# A helical minibinder against a basic strand surface of a Purpureocillium FAR1 protein

A surface that mixes lysine and arginine with exposed nonpolar side chains poses a double chemical problem: a binder must cover the nonpolar groups without stripping water from charges that it cannot pair. The site considered here, on the strands and adjoining loops of a FAR1 domain-containing protein from Purpureocillium, presented such a surface. None of the binders described was made or assayed, and all structures and binding effects were computed.

Target sequence: MSITQTAYPSLEAAKAAANDMAKTQGFALATRTSKMDGAGVVKYLILRCSKAGQFRQDPNVLSTHETKRRCRKTSQKTGCKLTVITSYNGALNKWLVRMPSGSGHNHALLPPQAHTKYRIEAVTARLGDIVALYNDGIALVDIAARLRAAAAPDDDIATITSQDVRNARSRHRRDEEMAYTP

Starting minibinder sequence: SYDADDMMQFFYAAKDFYAEGHYDIAYDFMEMIKDIYIENPGDEEVRELYEEIVAAFNEFIAQ

Predicted complex (target, then binder):
């Protein structure tokens, strides 16, 4: 069944289904609007393709003509109008997913490893291996190279960088310090 | 923020929610369309589209 024909038991389930659909099709979703009722419980979310929105110019950037052109040319925002709405249906006590008419991409779809979101997820899934190699004294560049070399060509890890590895290690260190319980 | 292209998507969503009996959500989407109109004073395309949408929505709910 497609996600638009399924009733989900929770907002988290509906979001996960929308994100899985997006990943399978080669794009990423981000929440743009979250509407809550009077009790602070979410009524619906509007999710958009990560390339949605107009390129926004920093006012300081506008004082330099070259920077304006470069930011515009290198921006990942395309004004994409692909939209997914998740909403609570009280009669069913379920969450529904819809894609309104007029929804559609205006850019090429890319494999998951080309999206920052999915690269972060891939390195996070391998965090234990990354920390072990780092503690063994392996440089971050070499850790990234080993993970890429072991990956199948379609694997999300296939294009990770040493910066992706560094960011994952930094997150682990902070989470370990905050979550420690003797 | 949202723009004139978003107004049509929100209009289609409002009609779907209304037809399904989810009136509060339908009117929330119509309010987002109104907010786009208010936030773009002097934009003739947005004004014309807003007027068309309001008329079409009123006709839709009168059926």

The 63-residue binder faced the target with its first two helices and the neighbouring loops. Each variant carried a single replacement in the best design so far and was compared with that design.

## The amino-terminal loop and the face of helix 2

Engineered into the starting design, the D3Q replacement was predicted to loosen binding. Asp3, in the binder's amino-terminal loop, had formed a salt bridge with target Lys81. The neutral glutamine found no lasting partner, and binder Tyr2 also lost its hydrogen bond to target Thr33, suggesting that the charge pair helped hold this loop in place. Asp3 was retained.

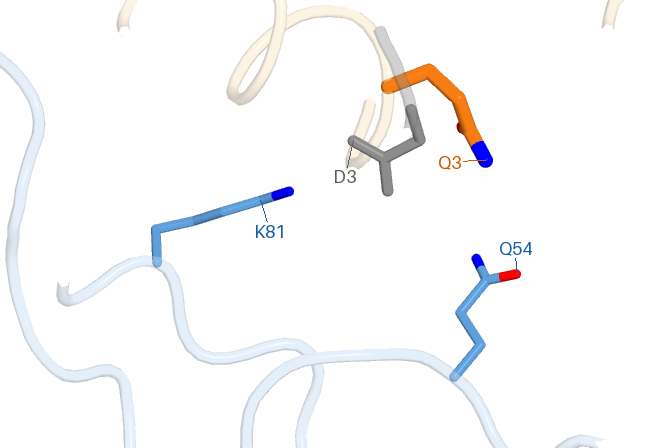
The D3Q replacement, with the old side chain in gray, the new one in orange, and target Gln54 and Lys81 in blue. Here and below, any dashes link polar atoms that lie close in one sampled model; the discussion ignores those that don't recur across predictions.

The D24W variant was expected to bind far less avidly than the best design so far and was set aside. Asp24, on binder helix 2, had paired with target Lys43, whereas the tryptophan variant could not be placed reliably on the target. Either the missing charge or the bulky indole could have been responsible.

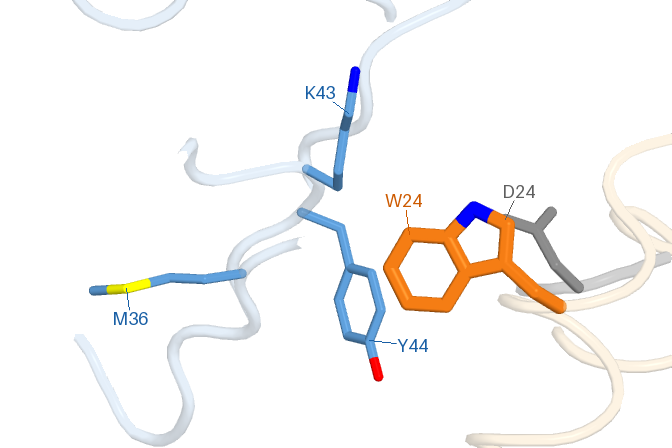
The D24W replacement beside target Met36, Lys43 and Tyr44.

For I25W, the prediction was a large loss in affinity. Ile25 of binder helix 2 had rested against the ring of target Tyr44, and with tryptophan there, no dependable binding arrangement emerged. A space suited to a branched aliphatic side chain may have been too small for a rigid double ring. Isoleucine was kept.

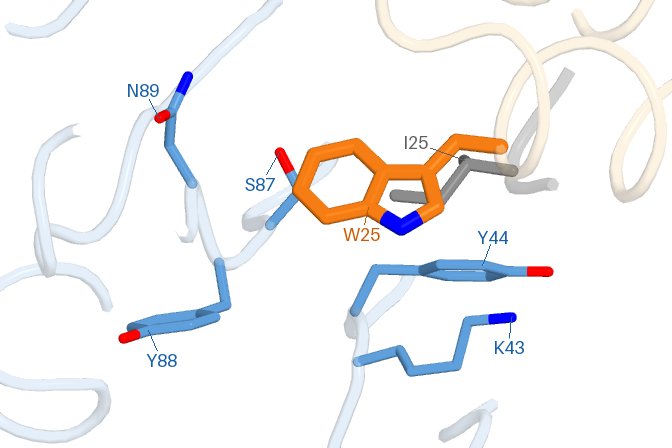
The I25W replacement with target Lys43, Tyr44, Ser87, Tyr88 and Asn89.

In models of the complex, the Y2Q variant bound much less favorably than the best design so far and was dropped. Tyr2, in the binder's amino-terminal loop, had hydrogen-bonded to target Thr33; after the replacement, the position of the binder was uncertain. Glutamine can also form hydrogen bonds, so the reach or flat surface of the tyrosine ring may have mattered as well.

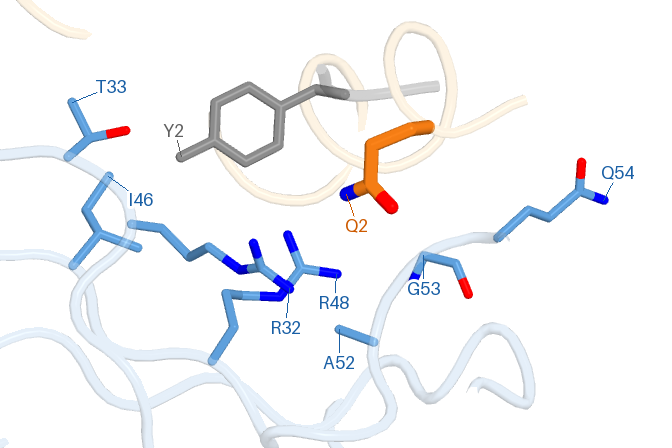
The Y2Q replacement among target Arg32, Thr33, Ile46, Arg48, Ala52, Gly53 and Gln54.

Computed affinity following D28N turned out far lower. Asp28, on binder helix 2, had formed a salt bridge with target Lys43 while hydrogen-bonding to and lying against target Tyr44. The asparagine variant yielded no trustworthy model of the complex. Because the amide nearly matches aspartate in size and shape, the result pointed to a need for the carboxylate itself, and Asp28 stayed.

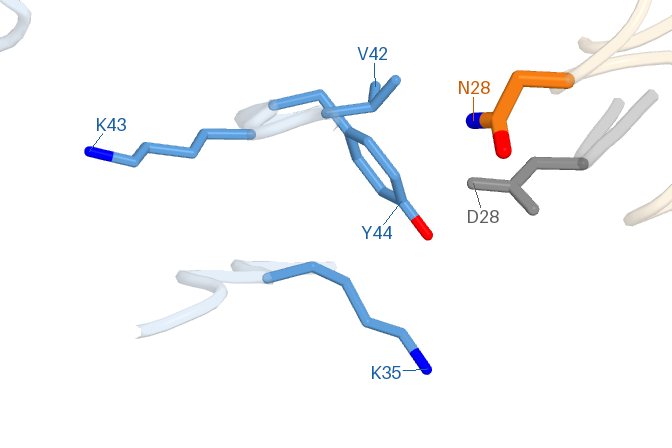
The D28N replacement near target Lys35, Val42, Lys43 and Tyr44.

Introduced into the best design so far, D24V weakened predicted binding and was not kept. Valine only grazed target Lys43, with which this helix 2 position had formed a salt bridge. Binder Asp28 lost its hydrogen bond to target Tyr44, while binder Met32 came to lie against that ring. The added nonpolar contact apparently did not repay the polar losses, and the failure of a small side chain suggested that bulk was not the only problem with tryptophan here.

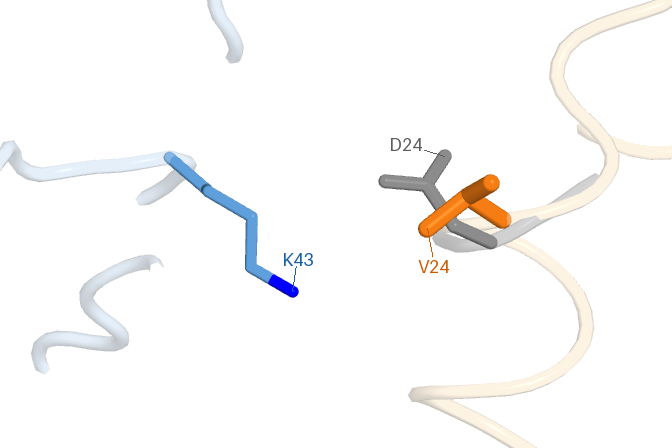
The D24V replacement next to target Lys43.

## The amino terminus and helix 1

The S1R variant was predicted to bind less avidly than the best design so far. Ser1, at the tip of the binder's amino-terminal loop, had made no persistent contact, whereas Arg1 hydrogen-bonded through its backbone to target Arg32. Binder Met32 also gained contact with target Tyr44, but binder Asp28 lost its hydrogen bond to that tyrosine, and binder Gln9 no longer rested on target Gly102. These losses, or the added positive charge near a basic surface, may have outweighed the gains. Serine was retained.

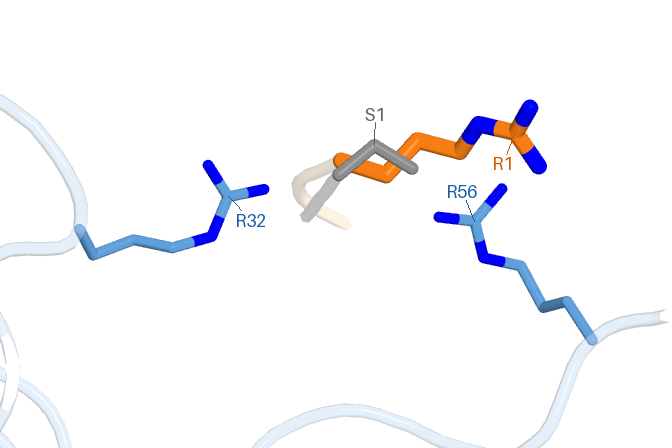
The S1R replacement with target Arg32 and Arg56.

The modelled effect of D16S was a large loss in affinity, so the aspartate remained. Asp16, on binder helix 1, had only brushed target Arg98, yet the serine variant had no well-defined placement on the target. So marginal a contact did not explain the size of the effect, although longer-range attraction to the basic site may have contributed.

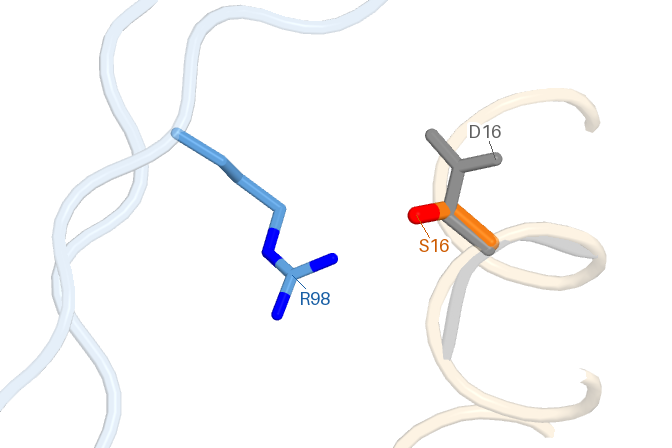
The D16S replacement near target Arg98, with the variant superimposed on the earlier design's pose.

In the computed complex, the D6Q variant bound far less favorably than the best design so far and was discarded. Asp6 of binder helix 1 had formed salt bridges with target Arg48 and Lys81 and had also nestled against the lysine. With glutamine, the binding mode could not be established. A neutral amide probably could not stand in for a carboxylate shared between positive side chains.

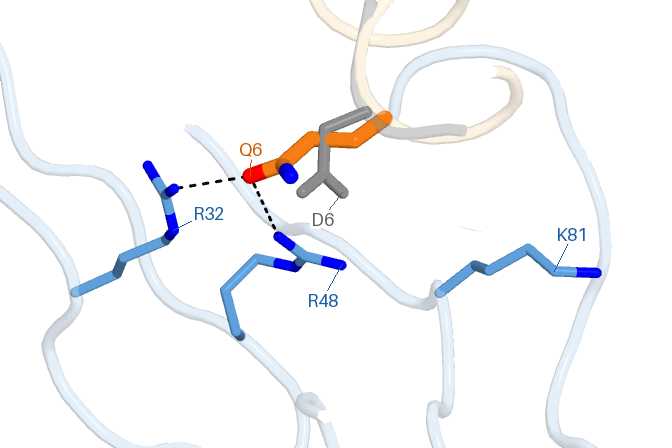
The D6Q replacement with target Arg32, Arg48 and Lys81.

Predicted affinity following Q9Y was lower. Gln9, on binder helix 1, had hydrogen-bonded to target Thr83 and to the backbone of target Lys81 and Gly102, also lying against the glycine. Tyrosine instead leaned on target Lys81, Gly102 and Ser103, and binder Ala13 met target Pro100. Broader packing seemed a poor exchange for an amide that could both donate and accept hydrogen bonds, and Gln9 was kept.

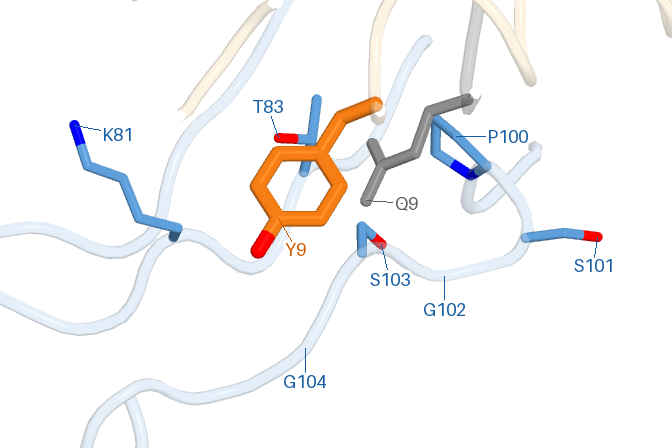
The Q9Y replacement among target Lys81, Thr83, Pro100, Ser101, Gly102, Ser103 and Gly104.

## Positions outside the contact surface

Engineered into the best design so far, which was still the starting sequence, P41A was predicted to tighten binding. Neither proline nor alanine at this binder loop position made lasting contact with the target. At the interface, binder Gln9 lost both its hydrogen bond and its packing with target Gly102, so the contacts did not account for the gain. Relief of proline's backbone constraint may have let the helices settle differently. Ala41 was carried forward.

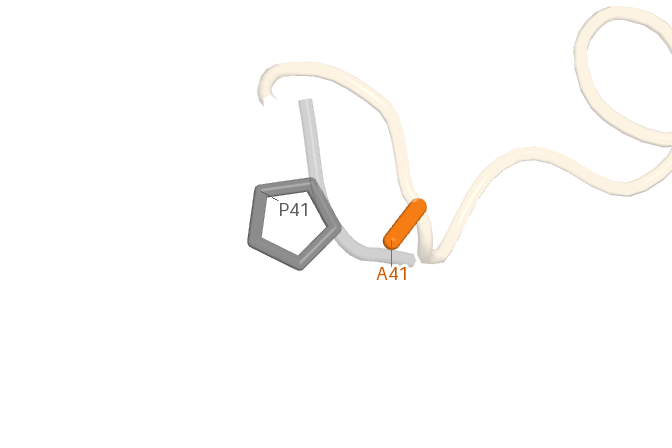
The P41A replacement, with no target residue close enough to be drawn.

The E31D variant was expected to bind about as well as the best design so far, which now contained Ala41. Neither acid at this position on binder helix 2 engaged the target steadily. Shortening the side chain preserved its charge, which plausibly left the target's surroundings little changed. The replacement was not adopted.

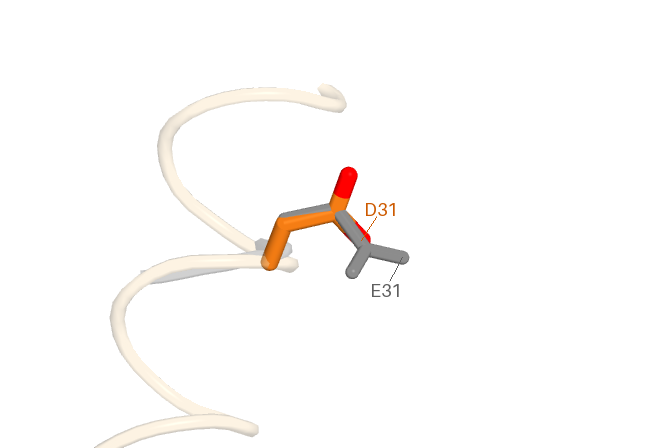
The E31D replacement, with no target residue within drawing distance.

## Polar contacts around the nonpolar centre

For D24Y, the prediction was a loss in affinity, and Asp24 stayed. Tyrosine on binder helix 2 lay against target Lys43 but could not reproduce the salt bridge. Tryptophan, valine and tyrosine differed in size and shape, yet all removed the charge and all fared worse, which implied that charge pairing was the main contribution of this position.

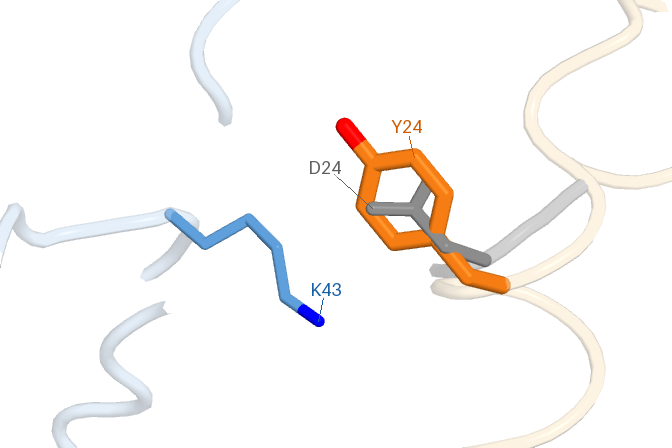
The D24Y replacement beside target Lys43.

In models of the complex, the Q9D variant bound less favorably than the best design so far and was set aside. Gln9 on binder helix 1 had still hydrogen-bonded to target Thr83 and the backbone of target Lys81. With aspartate, the binder shifted, the new side chain lay against target Pro100 and Ser101, and binder Asp6 lost its salt bridge and packing with Lys81. As with tyrosine, loss of the glutamine's hydrogen bonds was a likely cause. A basic target evidently did not favor an acid at every position.

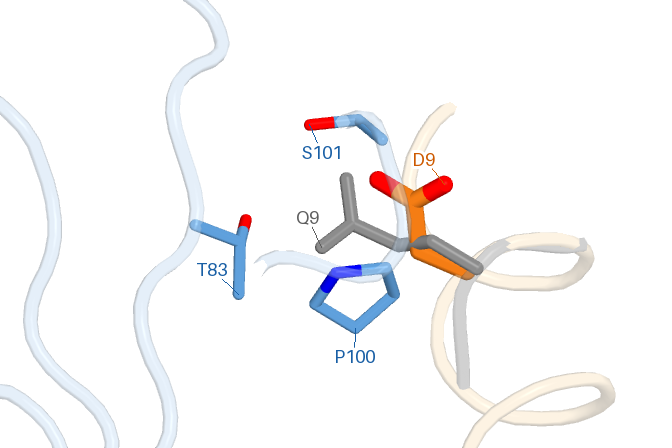
The Q9D replacement with target Thr83, Pro100 and Ser101, the old binder superimposed on the new pose.

Computed affinity following D3S turned out much lower, and the replacement was rejected. Serine in the binder's amino-terminal loop made no stable contact in place of the salt bridge to target Lys81. Binder Asp6 also lost its charge pairing and packing with that lysine, and binder His22 ceased to rest against target Asn89. Together with D3Q, this suggested that the charge on Asp3 supported contacts beyond its own.

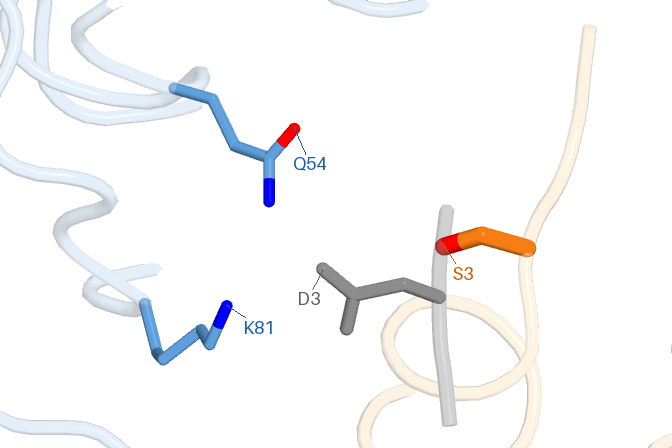
The D3S replacement near target Gln54 and Lys81.

Introduced into the best design so far, H22N strengthened predicted binding. His22, in the loop between binder helices 1 and 2, had hydrogen-bonded to and rested against target Asn89. Asparagine instead hydrogen-bonded to the backbone of target Tyr88. The smaller amide may have fitted the strand more closely, and main-chain groups in a strand generally offer a well-ordered partner. Asn22 was carried forward.

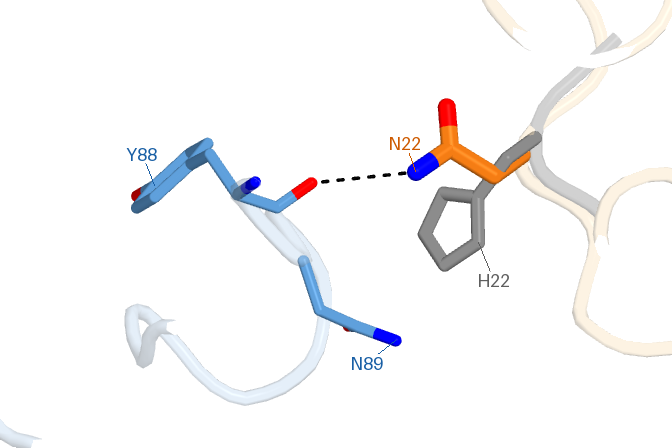
The H22N replacement with target Tyr88 and Asn89.

## The interface as a whole

The best design overall combined P41A and H22N. It was predicted to bind far better than the starting design, and its interface was modelled with confidence.

Final minibinder sequence: SYDADDMMQFFYAAKDFYAEGNYDIAYDFMEMIKDIYIENAGDEEVRELYEEIVAAFNEFIAQ

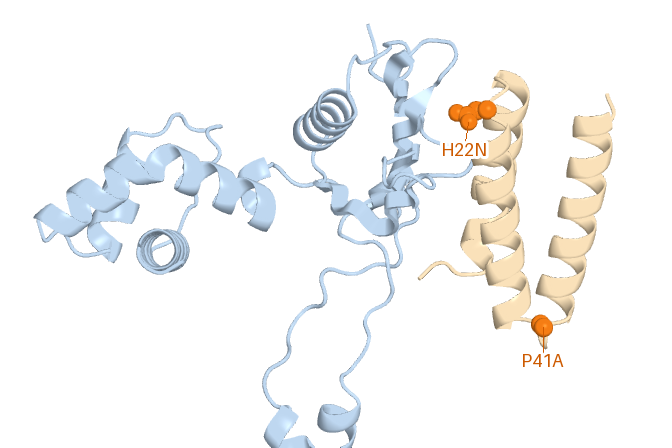
The whole final complex, with the target in pale blue, the binder in pale orange and the side chains that differ from the start as orange spheres.

The predictions favored a nonpolar centre bordered by precisely placed acids. In that centre, binder Phe17 covered target Ile85, Ser87 and Arg98, and binder Phe29 covered target Tyr44, Ile46 and Ile85. Binder Met32 met target Ile46, and binder Ile25 lay against target Lys43 and Tyr44. Of these binder residues only Ile25 was varied, and tryptophan was strongly disfavored there. Around the centre, the models preferred aspartate at binder positions 3 and 6 for target Lys81, with position 6 also serving target Arg48, and at positions 24 and 28 for target Lys43. Near target Arg98, binder Asp16 was preferred to serine, and binder Glu20 formed a salt bridge that was never probed.

Among the binder's uncharged positions, the predictions favored tyrosine at 2 for target Thr33 and Ile46, glutamine at 9 for target Thr83 and the Lys81 backbone, and asparagine at 22 for the target's Tyr88 backbone. Away from the interface, they preferred alanine to proline at 41. They argued against neutralizing the interface acids, placing arginine at the amino terminus, and trading salt bridges or the hydrogen bonds of Gln9 for packing alone.